# Side-chain swaps in an antibody Fv against an anti-sigma factor antagonist

Target, an anti-sigma factor antagonist from Solirubrobacterales: MSLPPHEPPPFSLEQRRAQDGSRVVTVRGEIDLATAPEVQQALGARQDGETALVLDLLGTSFLDSSGIRVLVEAHRHGAAQGVPFRVAGSRPVRELLETTGVAAHLELVDAPPA

Starting Fv: VH: QVQLQESGAEVMKPGASVKISCKATGYTFSLEGLEWMKQRPGGGLEYIGEIYPKLGIIYYNEKFKGKATFTADTSSNTAYMQLSSLTSEDSAVYYCARKTDDGIYWGQGTTLTVSS VL: DIELTQSPATLSVTPGDSVSLSCRASQSVNDHLHWYQQKSHEPPRLLIKYATTRISGIPSRFSGSGSGTDFTLSINSVETEDFGMYFCGQDLKALKTFGGGTKLEIK

The two are predicted to dock like this:
């Protein structure tokens, strides 16, 4: 058994409604095969009146293929429902999304709304 | 519009392997995933798994691990599914399907018959 | 695994009738429930995505409703081209699953 070169925080997921009406889902830690289902379920849980959905990954150090799939499905869901989907990405996450070509299809923001 | 062309029908003996192809047309960025489904006569649809060729992402339904193997050739926009150790339980129509922003589009299906 | 149960198994109607097809999930799939039509010897075709969003080119007589565990596909004034199989499918979980189907047939 080996530890990762980084010590990621424990996985956690929180939700809140921002002042502009956006629903903000905040994830800390890693998104992988074990945690992606919870993230996907939270993103898919539409709330009445939300003006946008923002996934806050500023505290997320890693996405694997399961995490990328979650982002792709959230993008498609938002497009179908007419609710913008935005991602606030940490530096490692932004680099991963750019390397994979996924960033070109997402709306990346510097921070979640207040 | 025709976006997915699957290989032709196959008749195989038990114990053999078969490779079904699915040629996709159109844009091949990382969001263009391909799913594989099984439909037995008179039965419903069963999800086998999916592949995102440019991302190297592959997911298998646990039921089909060891049975199905996905590969792709991005230069020809062709995905493949190999089914190994064929039995009569594998006789079905196999579909590939392409997820896009505006929906999911299915190939015409490949009929596989496994008989002794 | 999320099991989807469709009812009825067969629905016999006359063109012009209005019908409702049911899909019940064993656990909540939120709005990640999609409806497909399959005619004889054809691949399935997506009709409705995310429970209620009709695909471009699908006639307005098709509509979807529901969320969570109970979903309905409605066909207002069935036309002869509508006969065939109808499946629901969910992709909230990575393991995508489908219902057993409802056959819509001419009375």
């Amino acid at each position: 058994m080996s530890l990762p070169p980084h010590e990621p925080p424990p996985f956690s997921l929180e939700q809140r409604r921002a002042q502009d009406g956006s629903r903000v889902v905040t994830v800390r830690g890693e998104i992988d095969l074990a945690t992606a289902p919870e993230v996907q379920q939270a993103l898919g849980a539409r709330q009445d009146g939300e003006t946008a959905l923002v996934l806050d990954l500023l505290g997320t150090s890693f996405l694997d293929s399961s995490g990328i799939r979650v982002l792709v499905e959230a993008h498609r869901h938002g497009a179908a429902q007419g609710v913008p989907f935005r991602v606030a990405g940490s530096r490692p996450v932004r680099e991963l999304l750019e390397t994979t070509g996924v960033a070109a299809h997402l709306e990346l923001v510097d921070a979640p709304p207040a | 519009q025709v976006q997915l062309q699957e290989s032709g029908a196959e008749v195989m003996k038990p114990g053999a392997s078969v490779k079904i192809s699915c040629k996709a047309t159109g844009y091949t960025f990382s969001l263009e995933g391909l799913e594989w489904m099984k439909q037995r006569p008179g039965g419903g649809l069963e999800y086998i798994g999916e592949i995102y060729p440019k991302l190297g992402i592959i997911y298998y339904n646990e039921k089909f691990k060891g049975k199905a193997t996905f590969t792709a050739d991005t230069s020809s926009n062709t995905a493949y599914m190999q089914l190994s150790s064929l039995t009569s339980e594998d006789s079905a129509v196999y579909y590939c399907a392409r997820k896009t922003d505006d929906g999911i589009y299915w190939g015409q299906g490949t009929t596989l018959t496994v008989s002794s | 695994d999320i099991e989807l149960t469709q009812s009825p198994a067969t629905l016999s109607v006359t063109p012009g009738d209005s019908v409702s097809l049911s899909c019940r999930a064993s656990q909540s799939v939120n709005d990640h429930l999609h409806w497909y039509q399959q005619k004889s010897h054809e691949p399935p075709r997506l009709l409705i995505k995310y429970a209620t969003t009709r695909i471009s080119g699908i006639p307005s007589r098709f509509s979807g409703s529901g969320s969570g565990t109970d979903f309905t596909l409605s066909i207002n004034s069935v036309e002869t081209e509508d006969f065939g199989m109808y499946f629901c499918g969910q992709d909230l979980k990575a393991l995508k699953t489908f219902g057993g189907g409802t056959k819509l047939e001419i009375k």

Residues are numbered sequentially along each chain. Every structure and binding effect described here is predicted by computation rather than measured.

The site is largely helical. Heavy-chain E50 and K99 form salt bridges with target R69 and E73, respectively, while heavy-chain L31, Y52 and I57 cover target S65, I68, R69, V72 and H105. The light chain meets target Q40, Q41, G44 and A45 through CDR-L1 and CDR-L3, and target H77, A80 and Q81 mainly through CDR-L1 and CDR-L2. Each variant is built from and compared with the parent, the best design so far.

## 1. Light-chain K49M

Light-chain K49M outperforms the starting design in silico and becomes the parent. This framework residue rests against target A80 both before and after the swap. Methionine keeps lysine's long reach without its charge, which plausibly suits the alanine methyl group.

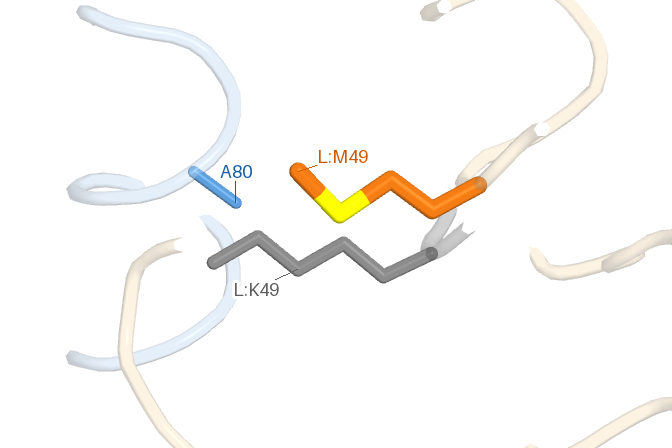
Light-chain K49M beside target A80, with the old side chain gray, the new one orange and the target blue, as in all close-ups. Here and below, any dashes link polar atoms that lie close in one sampled model; a bond that most other predictions lack is treated as absent in the text.

## 2. Light-chain N30D

With light-chain N30D, predicted binding is weaker, and the parent stays. The CDR-L1 asparagine lies against target G44 and A45, whereas aspartate keeps only A45. The two side chains are similar in shape, so the likely cost is a charge placed against small, uncharged residues.

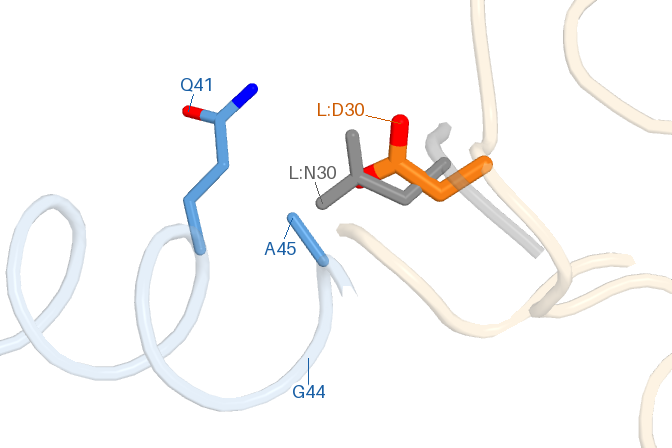
Light-chain N30D with target Q41, G44 and A45.

## 3. Light-chain Y50R/L92F

Light-chain Y50R/L92F underperforms by a wide margin in silico and is dropped. In the parent, light-chain Y50 covers target H77, A80 and Q81, while light-chain L92 touches target Q41 and hydrogen-bonds through its backbone to Q40. The variant cannot be placed reliably on the target, so its contacts are unknown, and neither swap can be blamed alone.

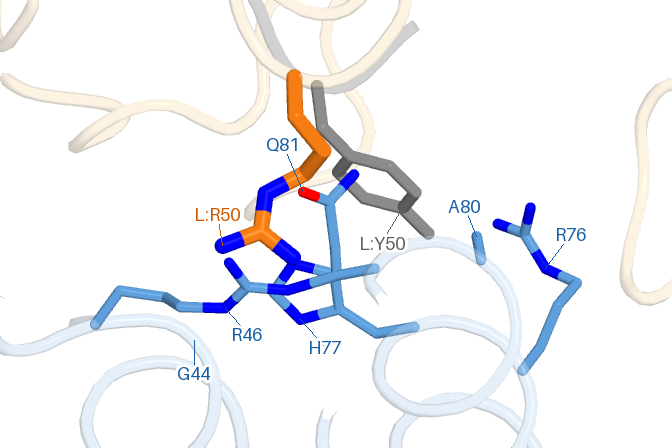
Light-chain Y50R, overlaid on the parent's pose, near target H77, A80 and Q81.

## 4. Light-chain S28T

Light-chain S28T leaves predicted binding about the same and is not kept. Serine and threonine both only graze target Q41, suggesting that an extra methyl group has little to engage at this edge of CDR-L1.

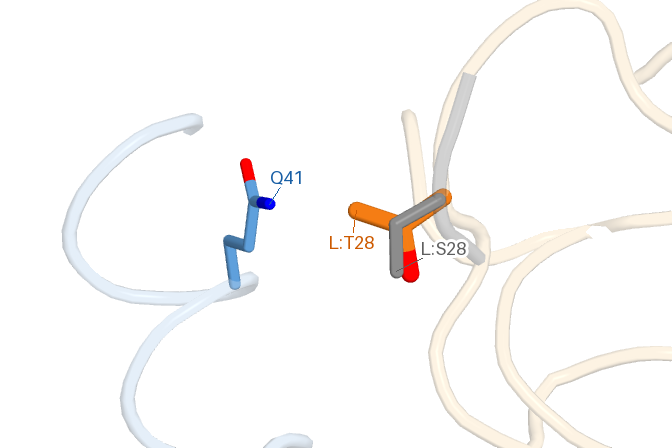
Light-chain S28T with target Q41.

## 5. Heavy-chain K99R

Heavy-chain K99R performs on a par with the parent in silico and is not adopted. In CDR-H3, arginine preserves the salt bridge to target E73 and adds a backbone hydrogen bond to target R76. Its charge no longer sits close to target R69 but remains near R76. Elsewhere, the gains include a salt bridge from heavy-chain D101 to target R76, while light-chain Y50 loses target Q81. These changes may offset one another.

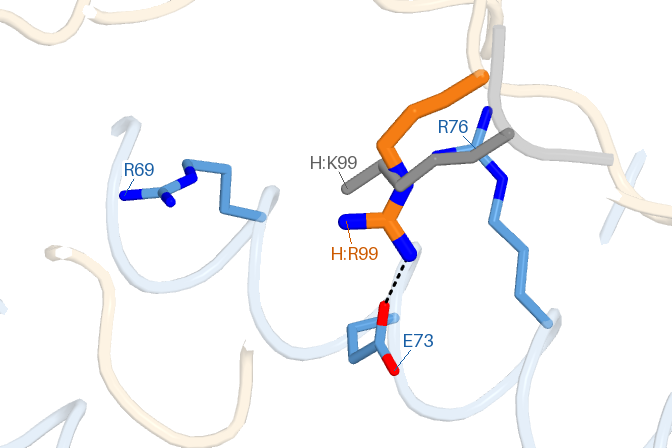
Heavy-chain K99R among target R69, E73 and R76.

## 6. Light-chain S28D

Predicted binding is essentially unchanged by light-chain S28D, so the parent stands. Aspartate, like serine, makes only marginal contact with target Q41. Hydrogen bonds appear from light-chain N30 to the target R46 backbone, and from light-chain H32 to target H77 and the G44 backbone, but bring no evident benefit.

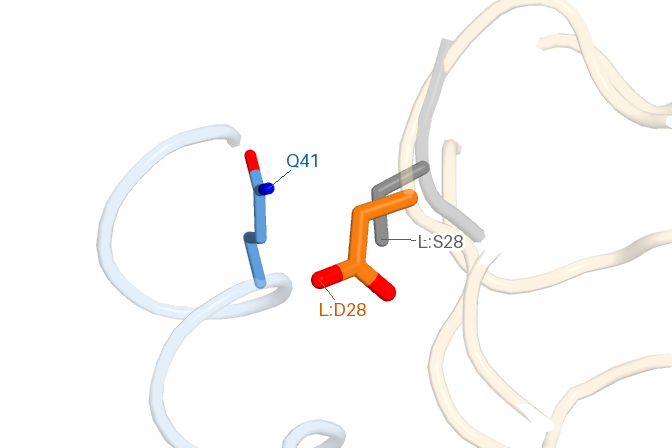
Light-chain S28D with target Q41.

## 7. Light-chain D91Y

Light-chain D91Y underperforms the parent in silico and is discarded. This CDR-L3 residue only brushes target Q40 in either form, so the contacts do not explain the result. One possibility is that its negative charge helps near the target's arginines.

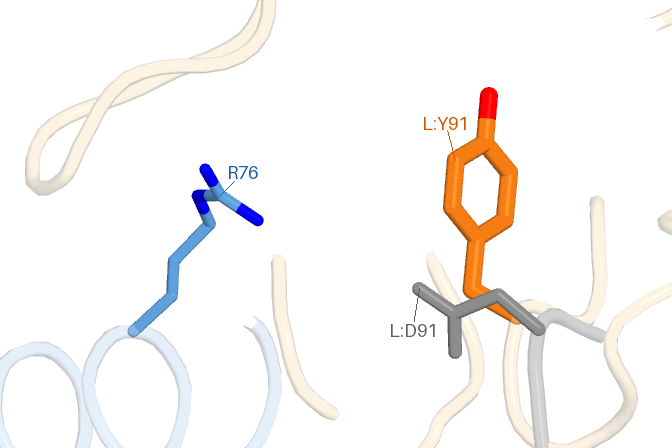
Light-chain D91Y with target R76.

## 8. Heavy-chain L31V/D101L

For heavy-chain L31V/D101L, predicted binding is much weaker, and the parent is retained. Heavy-chain L31 in CDR-H1 spans target V72, V102 and H105, but the shorter valine reaches only H105. In CDR-H3, heavy-chain residue 101 trades target A79 for R76.

New contacts from heavy-chain L55 to target T100, and from the heavy-chain T100 backbone to target R76, do not compensate. Poorer hydrophobic packing and the removal of an acid near an arginine are both plausible causes, which this variant cannot separate.

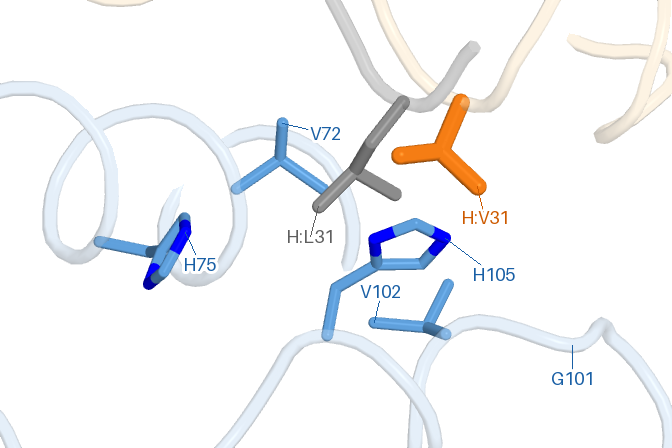
Heavy-chain L31V facing target V72, V102 and H105.

## 9. Light-chain Y50N

Light-chain Y50N greatly underperforms in silico and is rejected. The CDR-L2 tyrosine lies across target H77, A80 and Q81, whereas the asparagine variant has no dependable modelled position on the target. A small amide probably cannot replace the broad surface of the ring.

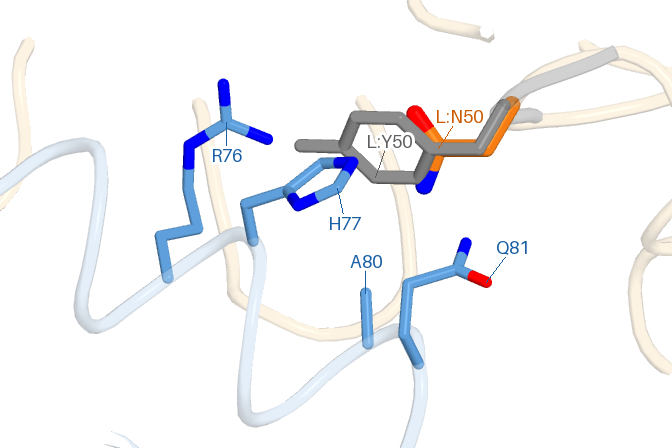
Light-chain Y50N with target R76, H77, A80 and Q81.

## 10. Light-chain D31N

Light-chain D31N makes predicted binding much stronger and joins light-chain K49M in the parent. The hydrogen bond from this CDR-L1 position moves from target H77 to Q81, and light-chain Y50 now bonds to H77. Heavy-chain Y52 gains contact with target E73, and light-chain L92 with target G44. Light-chain M49 loses target A80, and light-chain T53 loses its bond to Q81.

Unlike aspartate, asparagine is neutral and can donate hydrogen bonds as well as accept them. It may therefore allow a better polar network around target H77 and Q81.

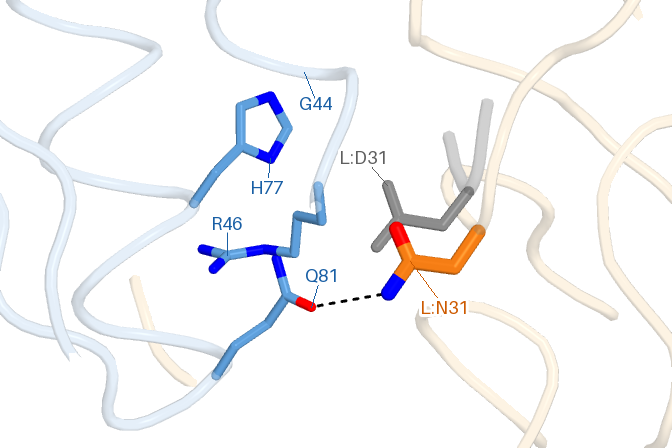
Light-chain D31N with target G44, R46, H77 and Q81.

## 11. Heavy-chain E50H/Y59G

Heavy-chain E50H/Y59G gives far weaker predicted binding and is not carried forward. Both CDR-H2 residues engage target R69 in the parent, the glutamate through a salt bridge and the tyrosine through packing. The variant's placement is too uncertain to assign contacts. Removing both partners of the arginine probably outweighs any relief of repulsion between heavy-chain E50 and target E73, though each swap's share is unknown.

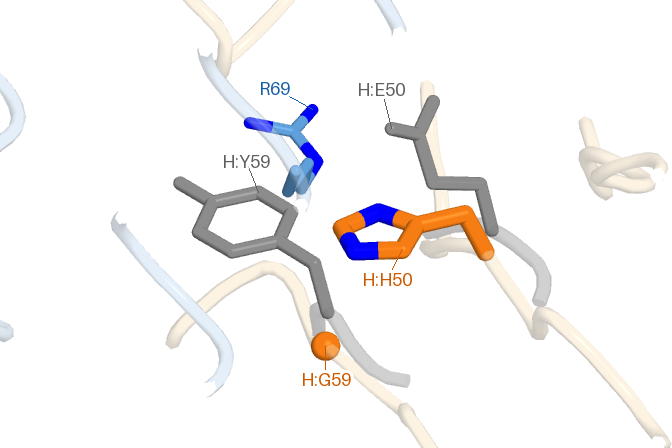
Heavy-chain E50H/Y59G, overlaid on the parent's pose, around target R69.

## 12. Light-chain Y50W

In silico, light-chain Y50W underperforms severely, leaving the parent in place. The tyrosine hydrogen-bonds to target H77 while also covering H77, A80 and Q81. With tryptophan, no reliable complex emerges. Aromatic character alone appears insufficient, perhaps because the larger ring fits poorly and lacks the hydroxyl.

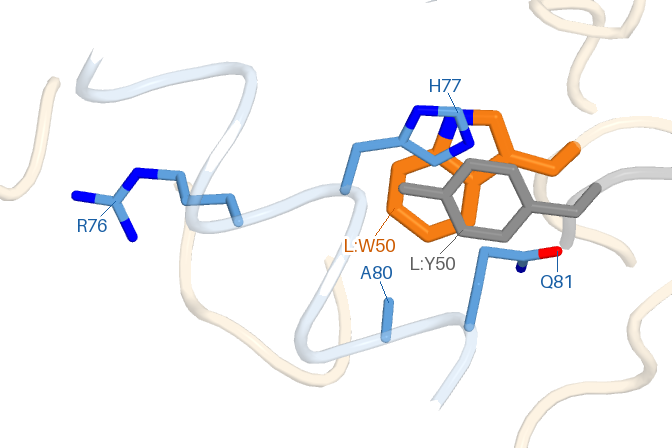
Light-chain Y50W with target R76, H77, A80 and Q81.

## 13. Heavy-chain K99G/light-chain N31F

Predicted binding weakens with heavy-chain K99G/light-chain N31F, and neither swap is kept. Glycine gives up the salt bridge to target E73 and most of the contact with R76. Phenylalanine leans on target R46 instead of bonding to Q81.

Heavy-chain Y52 loses target E73 but, along with heavy-chain Y47, gains a hydrogen bond to target R69. Light-chain H32 gains one to the target G44 backbone. The lost polar interaction at either swapped position could account for the decline.

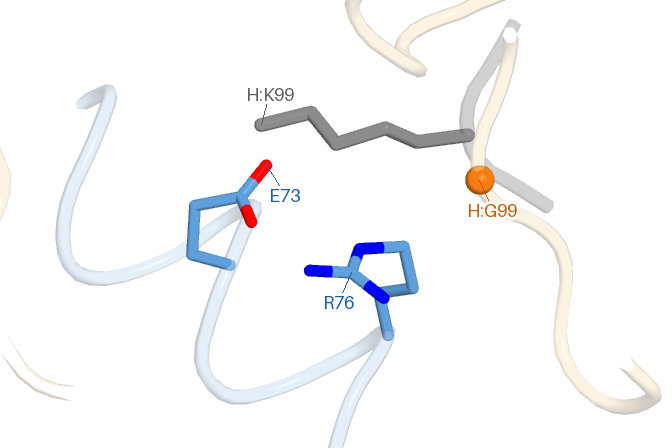
Heavy-chain K99G with target E73 and R76.

## 14. Light-chain N30H/K93L

Light-chain N30H/K93L outperforms the parent in silico, and both swaps are carried forward. Where asparagine touches only target A45, histidine covers G44 and A45 and hydrogen-bonds to the backbone and side chain of Q41. In CDR-L3, a lysine that skims target Q40 and Q41 gives way to a leucine seated on P37.

The backbone hydrogen bond to target Q40 passes from light-chain L92 to A94, amid other shifts in packing. Both the added hydrogen bonding and the nonpolar match between leucine and proline may help, but neither is tested alone.

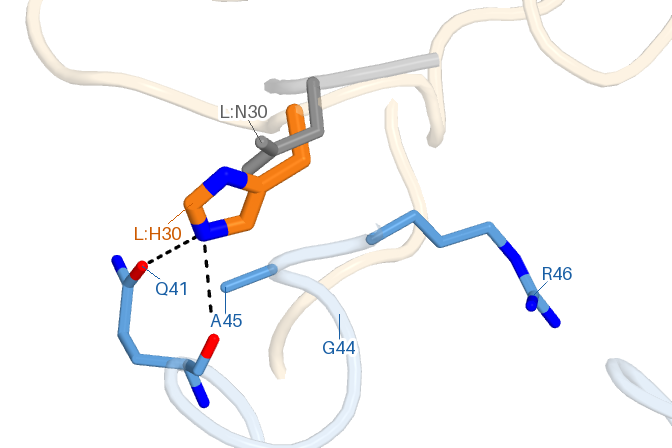
Light-chain N30H with target Q41, G44, A45 and R46.

## 15. Heavy-chain Y52D/light-chain L93W

With heavy-chain Y52D/light-chain L93W, predicted binding is far weaker, so the parent stays. The CDR-H2 tyrosine lies against target R69 and V72 and hydrogen-bonds to E73, while aspartate instead forms a salt bridge with R76. Tryptophan contacts target Q41 rather than P37.

Some contacts form elsewhere, but heavy-chain L31 loses target H105, heavy-chain I57 loses target S65, and light-chain H30 loses its bond to the target Q41 backbone. The pair seems to disturb the fit more than a new salt bridge can repay.

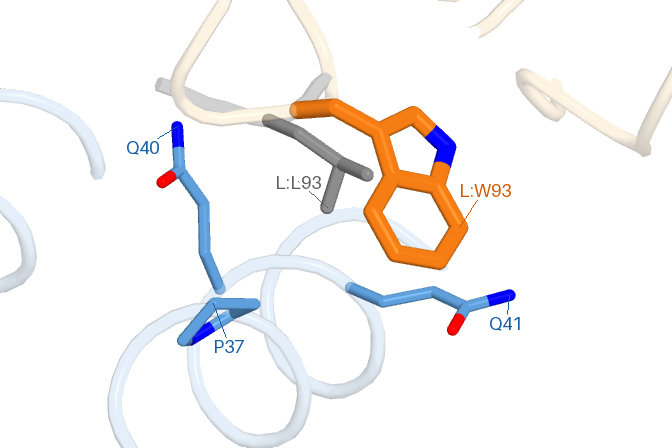
Light-chain L93W with target P37, Q40 and Q41.

## 16. Heavy-chain L55V

Heavy-chain L55V roughly matches the parent in silico and is not retained. Either side chain reaches target V102 from CDR-H2, so the smaller hydrophobic residue appears sufficient.

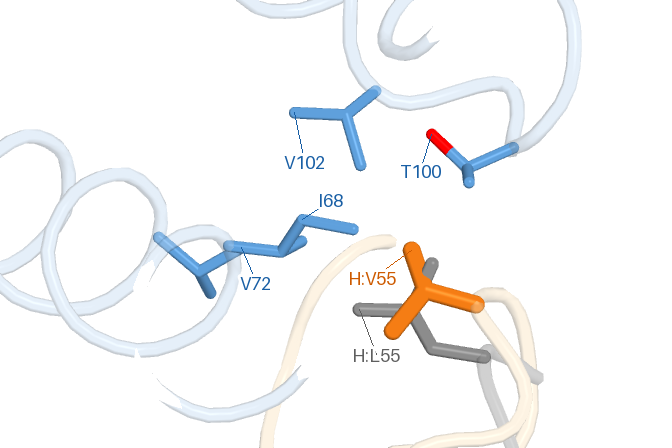
Heavy-chain L55V with target I68, V72, T100 and V102.

## Final design and target preferences

The best design overall is variant 14, which carries light-chain N30H/D31N/K49M/K93L and the original heavy chain. Its modelled interface is confident, and its predicted binding is much stronger than that of the starting design.

Final Fv: VH: QVQLQESGAEVMKPGASVKISCKATGYTFSLEGLEWMKQRPGGGLEYIGEIYPKLGIIYYNEKFKGKATFTADTSSNTAYMQLSSLTSEDSAVYYCARKTDDGIYWGQGTTLTVSS VL: DIELTQSPATLSVTPGDSVSLSCRASQSVHNHLHWYQQKSHEPPRLLIMYATTRISGIPSRFSGSGSGTDFTLSINSVETEDFGMYFCGQDLLALKTFGGGTKLEIK

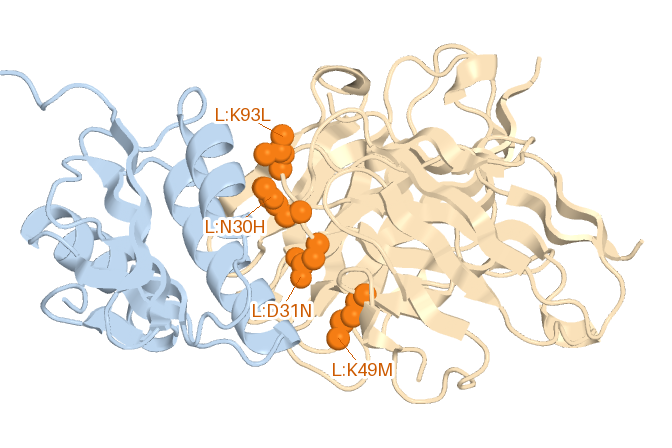
The whole final complex, with the target pale blue, the binder pale orange and side chains that differ from the start as orange spheres.

On the light chain, the predictions favor tyrosine at 50 and asparagine at 31, which hydrogen-bond to target H77 and Q81, respectively. These positions have the strongest support from single swaps. Methionine is preferred to lysine at light-chain 49, and light-chain H30 and L93 are favored as a pair along the target stretch from P37 to A45. Aspartate is preferred to tyrosine at light-chain 91 and forms a salt bridge with target R76 in the final model.

On the heavy chain, the predictions favor an acid at 50 and aromatic rings at 52 and 59 around target R69. They also favor lysine or arginine at heavy-chain 99 opposite target E73, and leucine at heavy-chain 31 against target V102 and H105. Most of this evidence comes from paired swaps and is less certain.

Light-chain 28 and heavy-chain 55 tolerate the swaps tried but gain nothing from them. The predictions argue against replacing light-chain Y50, placing an acid at light-chain 30, or stripping away the partners of target R69 and E73, even when new contacts appear elsewhere.